The target was a STAS/SEC14 domain-containing protein from Nonlabens, and the binder was an antibody Fv. Residues are numbered sequentially along each chain shown.

Target: MIKLIAVENPEILAFKVIQELEKDDVDWLIERIAKREKRQDESVLLYVEFEDFGELTITRIWDHFKMLLNHIMELLATVKKIAVVTSNISLREKLSMEFKIVPKIAFNSFDLHEKDVAADWLVKEK

Starting antibody, heavy chain then light chain: VH: EVQLVESGGGLVQPGGSLRLSCAASGFFFDVFISHWVRQSPGKGLEWVARINFSSGSTRYADSVKGRFTISADTSKNTAYLQMNSLRAEDTAIYYCSRSNALLPNYLVYWGQGTLVTVSS VL: DIQMTQSPILLSASVGDRVTITCRASQDISNKLAWYQQRTNGSPRLLIYSASYLLSGVPSRFSGSRSGTDFTLTISSLQPEDIADYYCQQVYSDPFTFGAGTKVEIK

Backbone model:
Amino acid sequence: MIKLIAVENPEILAFKVIQELEKDDVDWLIERIAKREKRQDESVLLYVEFEDFGELTITRIWDHFKMLLNHIMELLATVKKIAVVTSNISLREKLSMEFKIVPKIAFNSFDLHEKDVAADWLVKEK
Amino acid sequence: EVQLVESGGGLVQPGGSLRLSCAASGFFFDVFISHWVRQSPGKGLEWVARINFSSGSTRYADSVKGRFTISADTSKNTAYLQMNSLRAEDTAIYYCSRSNALLPNYLVYWGQGTLVTVSS
Amino acid sequence: DIQMTQSPILLSASVGDRVTITCRASQDISNKLAWYQQRTNGSPRLLIYSASYLLSGVPSRFSGSRSGTDFTLTISSLQPEDIADYYCQQVYSDPFTFGAGTKVEIK
Repeated sequence: MIKLIAVENPEILAFKVIQELEKDDVDWLIERIAKREKRQDESVLLYVEFEDFGELTITRIWDHFKMLLNHIMELLATVKKIAVVTSNISLREKLSMEFKIVPKIAFNSFDLHEKDVAADWLVKEK
Repeated sequence: EVQLVESGGGLVQPGGSLRLSCAASGFFFDVFISHWVRQSPGKGLEWVARINFSSGSTRYADSVKGRFTISADTSKNTAYLQMNSLRAEDTAIYYCSRSNALLPNYLVYWGQGTLVTVSS
Repeated sequence: DIQMTQSPILLSASVGDRVTITCRASQDISNKLAWYQQRTNGSPRLLIYSASYLLSGVPSRFSGSRSGTDFTLTISSLQPEDIADYYCQQVYSDPFTFGAGTKVEIK
């Protein structure tokens, strides 16, 4: 289940993953990103926050989050930056490794205590 | 750092069997697609098979379907290619490769290859 | 199966030359094309994914482009270390077929 986070910057799409991330949630996010791409020439900045989850939930979240990221990498050219906020160190390390070799999108991850740092980083020009 | 090491190649007679192994290190999660690609002077590079470690889903090239079986042992971070009913045209260098999670169908990481020779 | 027709088979050029390798898909594959470099006695190395995006650590003299089903790998200024075989591969549908390869050598 996802919950939108209201932000003033129109380039930012911010959401929080609650309990789990399902295929329907992924499809909904993809549609929202695609609508922004069609309406505007502006880039999309993604802010994704995860609640603390158990190990089984993390596995399911990762599988479905990969679907979103794969779609972004192949179809949606307007996503410039992704900030991920999570307490899960394994997820942060995994994402860091995967984005290291793919410079198309600027990526960074932050702890749950660093939400403001993540938001500030996301709006930096570089 | 990510490393892939193939082993199990060698000389075998037609109709024989070999089992190739691909040991991986430097991965945090073992939820990747592992591929086998072979290379011969007559055919160049040929994709052979893939396995998704998390789902167990497998796919094969028509040239090897029914004769080759790809498998994985996630506890050892190792993929395997069981090759049965080998033919002379199976002679090649066999590479294992793994995708990146963001690029699931692209062959991002490659081993050094292991030679399989099928000859009388 | 999707056929990948790669040309030329052999390319001889001087250091500093701009070289171009082409690959044609037998059907639409969107941008789902990879370019690989393979040096003598080496393993293939992924250079370009999604037709035009360089992998991290690939020199900026390499570039890829797409026009319909025609794909191009360009080296803007050939260097001695670029002596290798180059392969395209479609990753649109199984089986993920390769082009026949292009050998690049220095005159």

Every structure and every outcome in this talk was computed, not measured, so real binding could turn out differently.

### Heavy-chain Y109L with light-chain Y53E

The first variant paired heavy-chain Y109L, in CDR-H3, with light-chain Y53E, in CDR-L2. It was predicted to bind far more weakly than the starting antibody, which remained the working design. Heavy-chain Tyr109 had only grazed the target's Ile101, while light-chain Tyr53 lay against the target's Lys104. The model gave no trustworthy placement for the variant, so its contacts could not be read. An acid near a lysine is reasonable on charge alone, so charge did not explain the drop, and the two mutations could not be separated.

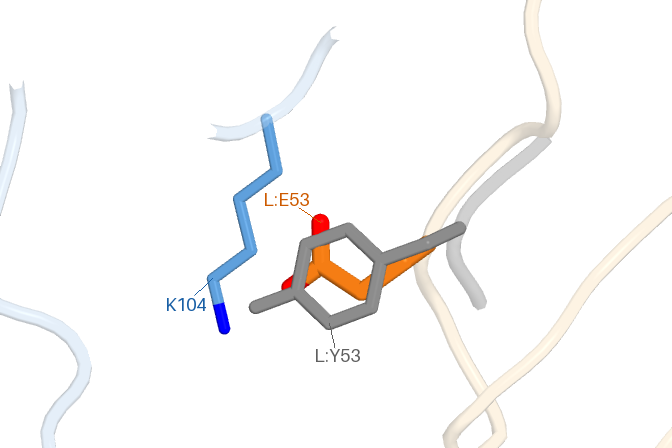
Light-chain Y53E near the target's Lys104, with the old side chain in gray, the new one in orange and the target in blue. These views use one predicted model apiece and draw its polar contacts as dashes; the discussion ignores those that don't recur across predictions.

### Heavy-chain N100T/A101V

Next came N100T/A101V, neighbors in heavy-chain CDR-H3. This variant was expected to enhance affinity, and it became the working design. Asn100 had hydrogen-bonded to both the side chain and the backbone of the target's Glu98; Thr100 kept the side-chain bond and the contact with the target's Ile101. Val101 still covered the target's Lys66 and Glu98, and its backbone now hydrogen-bonded to the target's Asn70 as well as Glu98. The larger hydrophobic side chain at 101 may have helped, but the pair was tested together.

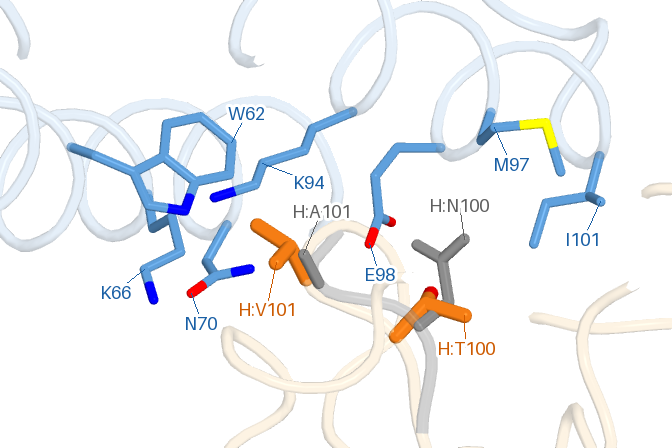
Heavy-chain A101V and N100T beside target residues Trp62, Lys66, Asn70, Lys94, Met97, Glu98 and Ile101.

### Heavy-chain D30E with light-chain Y49Q

Here the mutations were heavy-chain D30E, in CDR-H1, and light-chain Y49Q, in the framework. The variant ranked lower, and the working design was kept. Glu30 held on to the hydrogen bond with the target's Trp62 and added a salt bridge to the target's Lys94. On the light chain, Tyr49 had rested on the target's Val102, and Gln49 made only slight contact there. Losing that aromatic surface may have outweighed the extra charge pairing, though neither mutation was isolated.

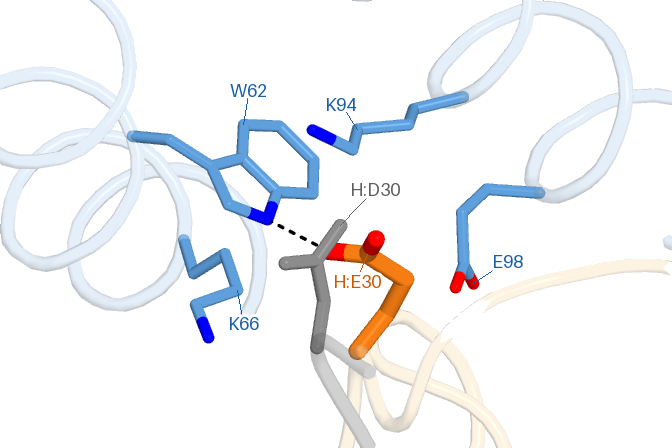
Heavy-chain D30E with target residues Trp62, Lys66, Lys94 and Glu98.

### Heavy-chain L102P with light-chain S56F

This variant joined heavy-chain L102P, in CDR-H3, to light-chain S56F, in CDR-L2. It was expected to be a weaker binder, so the working design did not change. Leu102 had sat among the target's Leu69, Met73, Glu98, Phe99 and Val102, with a backbone hydrogen bond to Glu98. Pro102 lost Leu69, Met73 and that bond. Light-chain Phe56 kept its contacts with the target's Ile101 but lost the serine side chain's hydrogen bond to the backbone of the target's Lys100, as a purely hydrocarbon side chain must. The whole pose also shifted, which blurs any assignment of blame.

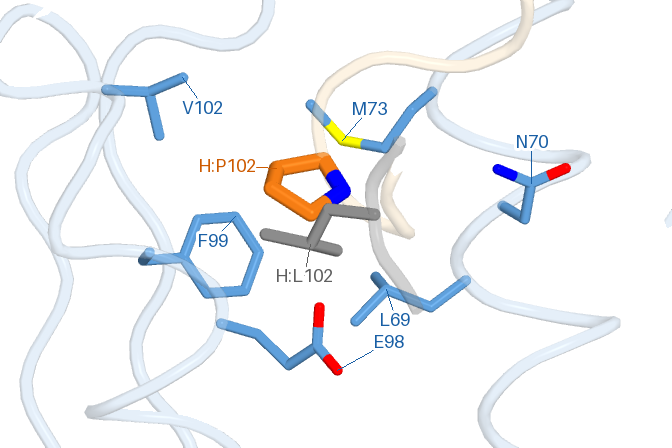
Heavy-chain L102P with target residues Leu69, Asn70, Met73, Glu98, Phe99 and Val102.

### Heavy-chain F32R/T100Y/V101I

All three mutations here were in the heavy chain: F32R in CDR-H1, and T100Y/V101I in CDR-H3. The variant was predicted to bind much more weakly, and the working design stood. Phe32 had only skimmed the target's Lys66, whereas Thr100 and Val101 both sat directly against the target. No reliable pose emerged for the replacement. One plausible reason is charge: Arg32 would have put a positive group near a lysine. The bulkier residues at 100 and 101 could equally have been at fault.

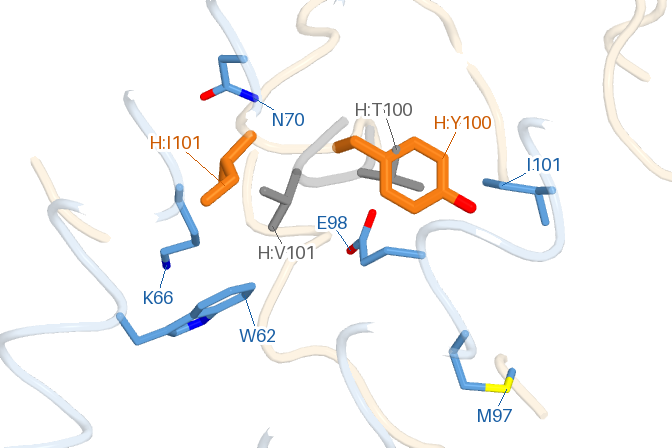
Heavy-chain V101I and T100Y laid onto the earlier design's pose, with target residues Trp62, Lys66, Asn70, Met97, Glu98 and Ile101.

### Heavy-chain L102I/L103N

L102I/L103N changed two adjacent leucines in heavy-chain CDR-H3. The result ranked far lower, leaving the working design in place. Leu102 filled the hydrophobic patch around the target's Leu69, Met73 and Phe99, and Leu103 rested on the target's Val102. The variant's pose was too uncertain to interpret. Polar Asn103 may have suited the neighborhood of Val102 poorly, but the change in side-chain shape at 102 could also have mattered.

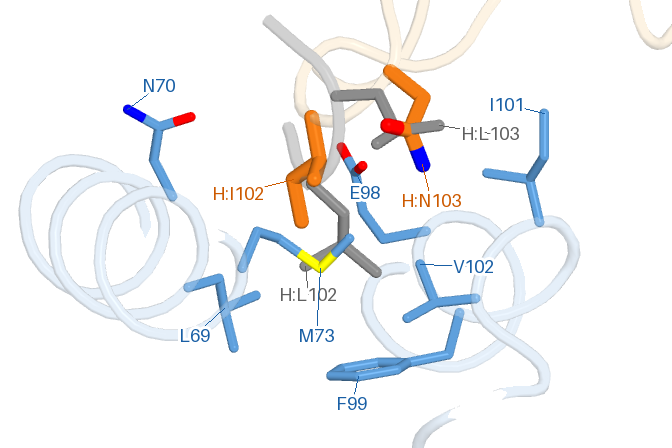
Heavy-chain L102I and L103N with target residues Leu69, Asn70, Met73, Glu98, Phe99, Ile101 and Val102.

### Heavy-chain V31D/S57D with light-chain L54I

This variant combined heavy-chain V31D, in CDR-H1, and S57D, in CDR-H2, with light-chain L54I, in CDR-L2. It was expected to be a stronger binder and became the working design. Val31 had made no lasting contact; Asp31 formed salt bridges with the target's Lys66 and Lys94 and a hydrogen bond to the target's Trp62. Heavy-chain residue 57 touched nothing before or after, and light-chain residue 54 only brushed the target's Pro103 in both forms. The new negative charge between two lysines was the likeliest source of the gain, though it was not tested alone.

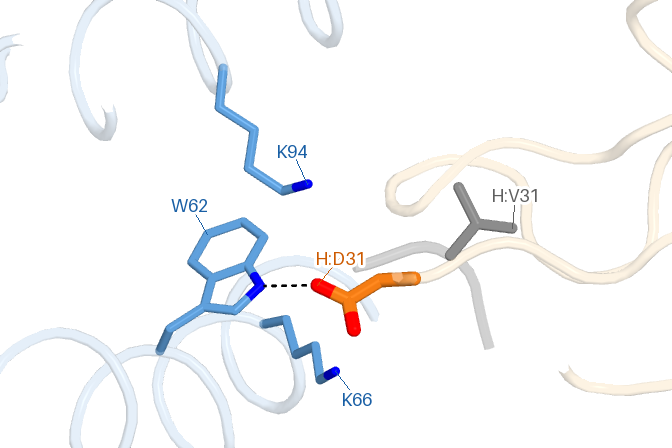
Heavy-chain V31D with target residues Trp62, Lys66 and Lys94.

### Heavy-chain D31N with light-chain Y49L/L55A

Now heavy-chain D31N was combined with light-chain Y49L/L55A. The variant was predicted to bind far more weakly, and the working design was retained. Asn31 lost the salt bridges and the hydrogen bond to Trp62. Light-chain Leu49 gave up the contact between Tyr49 and the target's Met73, while residue 55 stayed at the edge of the interface. Asparagine is close to aspartate in size but carries no charge, so the loss fits a role for charge at 31, with the light-chain changes as possible contributors.

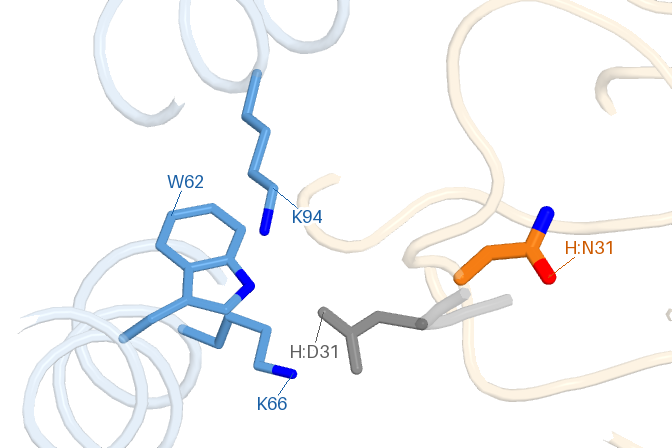
Heavy-chain D31N with target residues Trp62, Lys66 and Lys94.

### Heavy-chain D31S with light-chain N31D/L55A

The same heavy-chain position changed again, as D31S, alongside light-chain N31D, in CDR-L1, and L55A. This variant was expected to reduce affinity, and the working design carried on. Ser31 touched nothing steadily, so the contacts with the target's Trp62, Lys66 and Lys94 were gone. Light-chain residue 31 had no steady contact in either form. Serine, like asparagine, is neutral, so the result again fit a benefit from negative charge, without proving it.

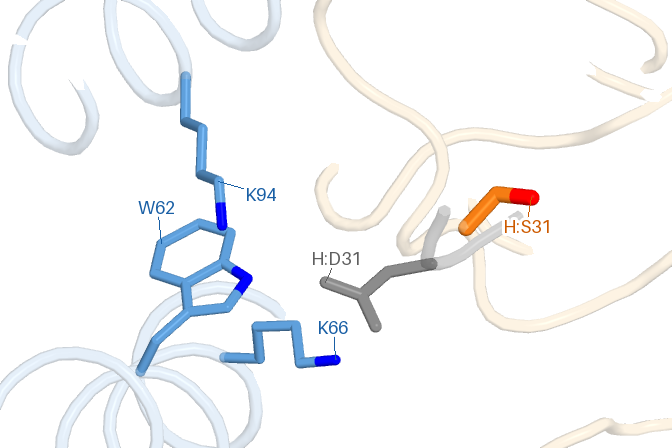
Heavy-chain D31S with target residues Trp62, Lys66 and Lys94.

### Heavy-chain T100N/L102N/L103I

T100N/L102N/L103I altered three positions in heavy-chain CDR-H3. The variant ranked far lower, and the working design was unchanged. Its pose could not be trusted. In the working design, Thr100 lay on the target's Ile101 and Leu102 sat in the patch of Leu69, Met73 and Phe99. Placing polar Asn102 against that greasy surface is a likely cause, but the other mutations were not ruled out.

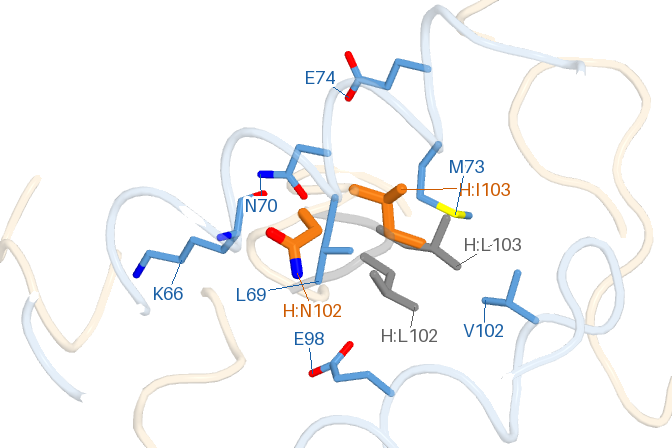
Heavy-chain L102N and L103I laid onto the earlier design's pose, with target residues Lys66, Leu69, Asn70, Met73, Glu74, Glu98 and Val102.

### Heavy-chain G26F with light-chain Y53D/L55I

This one brought together heavy-chain G26F, in CDR-H1, and light-chain Y53D/L55I, in CDR-L2. It was predicted to bind more tightly and became the working design. Phe26 gained contact with the target's Met97, where glycine had offered no side chain. Light-chain Asp53 kept Tyr53's contact with the target's Lys104 and added a salt bridge, while residue 55 still only grazed the target's Ile101 and Pro103. Opposite charges at 53 offer a sensible explanation, but the credit remained shared.

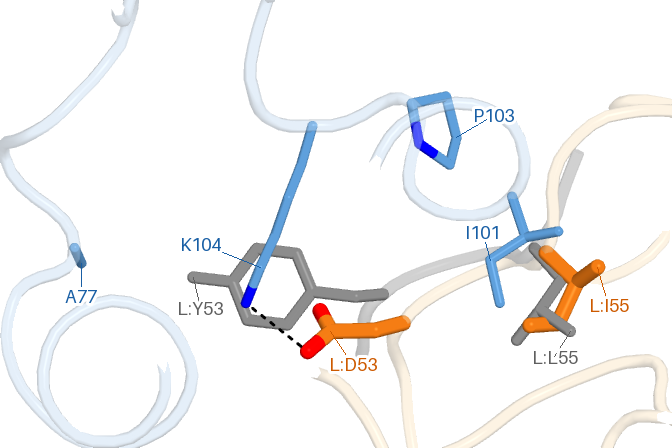
Light-chain Y53D and L55I with target residues Ala77, Ile101, Pro103 and Lys104.

### Heavy-chain F28H/T100G with light-chain S56D

Heavy-chain F28H/T100G was joined by light-chain S56D. The variant was expected to be a much weaker binder, so the working design held. His28 exchanged Phe28's contacts with the target's Glu93, Lys94 and Met97 for one with Ser90. Gly100 lost the contact with Ile101, having no side chain to make it. Light-chain Asp56 lost the side-chain hydrogen bond to the backbone of Lys100. With several contacts weakened at once, no single cause stood out.

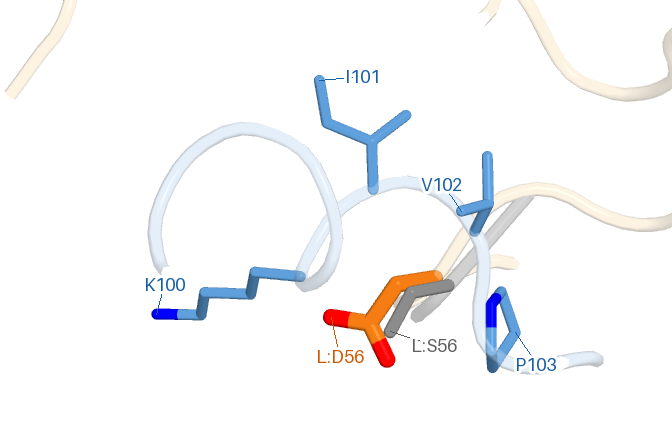
Light-chain S56D with target residues Lys100, Ile101, Val102 and Pro103.

### Heavy-chain F32Y/N105H with light-chain S30D

Here heavy-chain F32Y/N105H met light-chain S30D. The variant ranked about level with the working design, which was kept. Tyr32 hydrogen-bonded to the target's Lys94 and Glu98, where Phe32 had barely reached Lys94. Meanwhile, neighboring heavy-chain Phe29 lost its contacts with the target's Trp62, Leu91 and Lys94. The gain and the loss may have offset each other; the other two mutated residues touched nothing steadily.

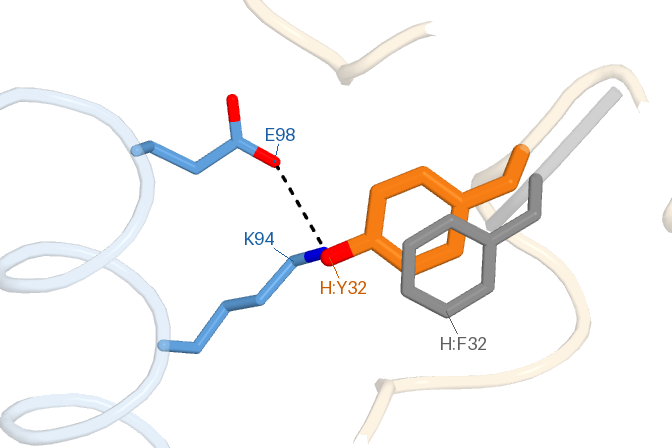
Heavy-chain F32Y with target residues Lys94 and Glu98.

### Heavy-chain F26P/F28N

F26P/F28N replaced two aromatic residues in heavy-chain CDR-H1. Predicted affinity was essentially unchanged, and the working design stayed. Pro26 and Asn28 each made only faint contact with the target's Met97, and Phe28's contacts with Glu93 and Lys94 disappeared. The lost aromatic contacts therefore seem to have contributed little net benefit in the model.

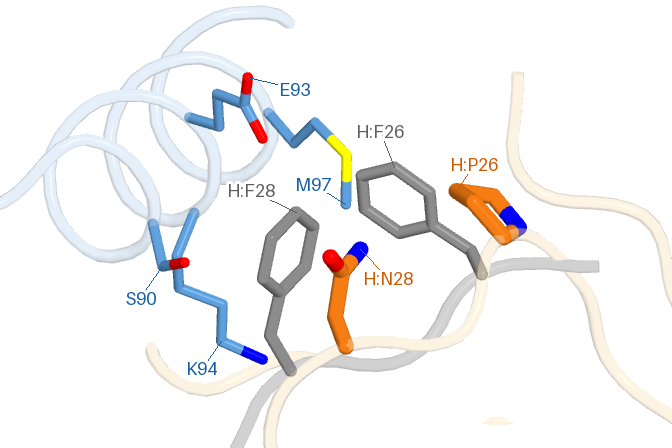
Heavy-chain F28N and F26P with target residues Ser90, Glu93, Lys94 and Met97.

### Heavy-chain F26L/D31Y/V101Q

The heavy-chain mutations F26L/D31Y/V101Q were tried together. The variant was predicted to bind far more weakly, and the working design remained. Tyr31 moved onto the target's Lys94 and Met97 but lost the salt bridge to Lys66 and the hydrogen bond to Trp62. Gln101 hydrogen-bonded to Trp62 and Lys66 yet lost both its contacts with Glu98. Removing the negative charge at 31 probably hurt, with the polar swap at 101 a second suspect.

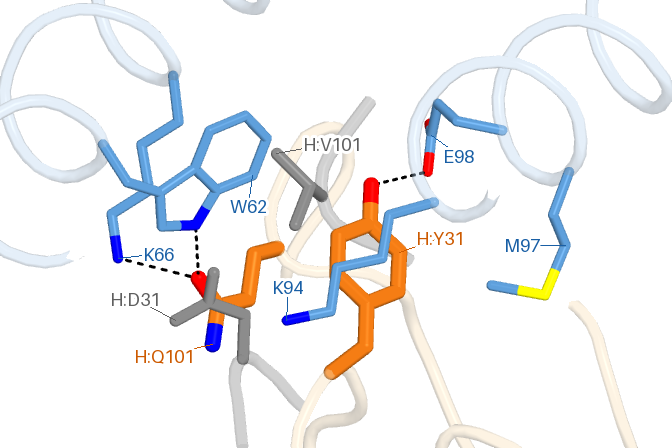
Heavy-chain V101Q and D31Y with target residues Trp62, Lys66, Lys94, Met97 and Glu98.

### Heavy-chain F32Q/L102V with light-chain I55V

Heavy-chain F32Q/L102V was paired with light-chain I55V. The variant ranked lower, and the working design was not replaced. Val102 kept every contact listed for Leu102, including the backbone hydrogen bond to Glu98, and residue 55 changed little. Elsewhere, Phe28 lost Glu93 and Lys94, and Thr100 lost Ile101. The contacts at the mutated positions did not explain the drop.

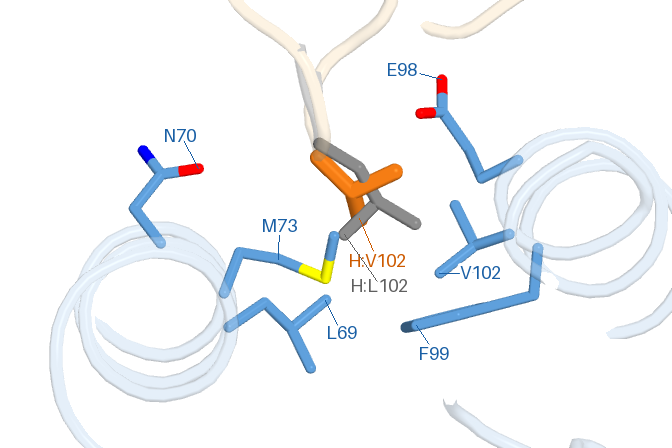
Heavy-chain L102V with target residues Leu69, Asn70, Met73, Glu98, Phe99 and Val102.

### Heavy-chain V101S/V108I with light-chain I55L

Heavy-chain V101S/V108I, both in CDR-H3, came with light-chain I55L. The variant was expected to reduce affinity, so the working design was kept. Ser101 gained a side-chain hydrogen bond to Glu98 but no longer packed against Lys66 or Glu98. Ile108 still sat on Ile101, and residue 55 again made only marginal contact. Serine's smaller, polar side chain may have covered the target less well than valine.

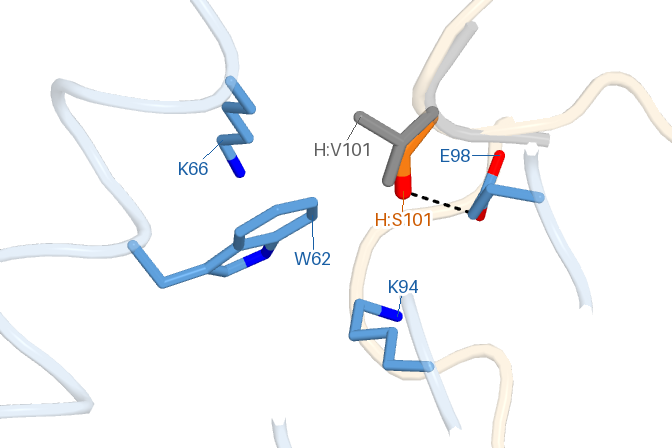
Heavy-chain V101S with target residues Trp62, Lys66, Lys94 and Glu98.

### The overall best

The best design overall was the variant that introduced heavy-chain G26F with light-chain Y53D/L55I. It also carried heavy-chain N100T/A101V/V31D/S57D and light-chain L54I, and it was predicted to bind far more tightly than the starting antibody.

Best design, heavy chain then light chain: VH: EVQLVESGGGLVQPGGSLRLSCAASFFFFDDFISHWVRQSPGKGLEWVARINFSSGDTRYADSVKGRFTISADTSKNTAYLQMNSLRAEDTAIYYCSRSTVLLPNYLVYWGQGTLVTVSS VL: DIQMTQSPILLSASVGDRVTITCRASQDISNKLAWYQQRTNGSPRLLIYSASDIISGVPSRFSGSRSGTDFTLTISSLQPEDIADYYCQQVYSDPFTFGAGTKVEIK

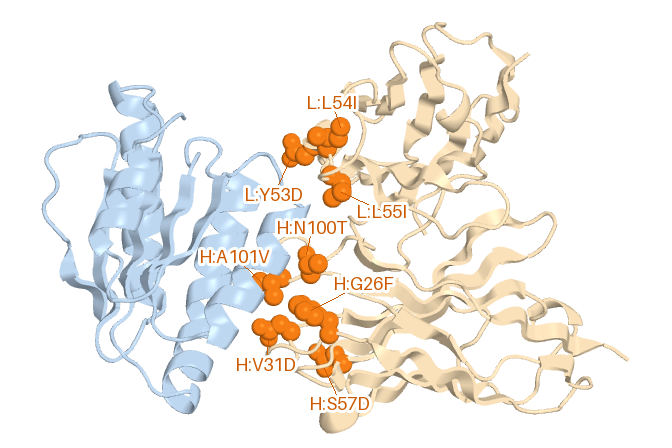
The whole final complex, with the target in pale blue, the binder in pale orange and the side chains that differ from the start as orange spheres.

### What this target wants from a binder

The predictions favored a hydrophobic center in heavy-chain CDR-H3. Leucine at 102 suited the patch of Leu69, Met73 and Phe99, and every variant that replaced it ranked lower, always with other mutations present. Leucine at 103 looked worth keeping on similar, equally shared evidence. Valine was the best residue seen at 101, where isoleucine, glutamine and serine all appeared in weaker variants. Threonine at 100 belonged to the best design, though its own share was never isolated.

Around that center, the predictions favored negative charge facing the target's lysines. Aspartate at heavy-chain 31 met Lys66, and asparagine, serine and tyrosine there all came with losses. Aspartate at light-chain 53 paired with Lys104, but glutamate there accompanied a large drop, so charge alone may not be enough. Light-chain Tyr49 and Ser56 were also best left alone, since each change there came with a weaker prediction. Light-chain Lys32, which paired with the target's Glu74, was never varied.

Heavy-chain 26 and 28 looked more forgiving, as proline and asparagine together cost nothing clear. What to avoid, on this evidence, is polar or reshaped side chains at 102, neutral ones at heavy-chain 31, and trusting a new hydrogen bond to make up for lost packing.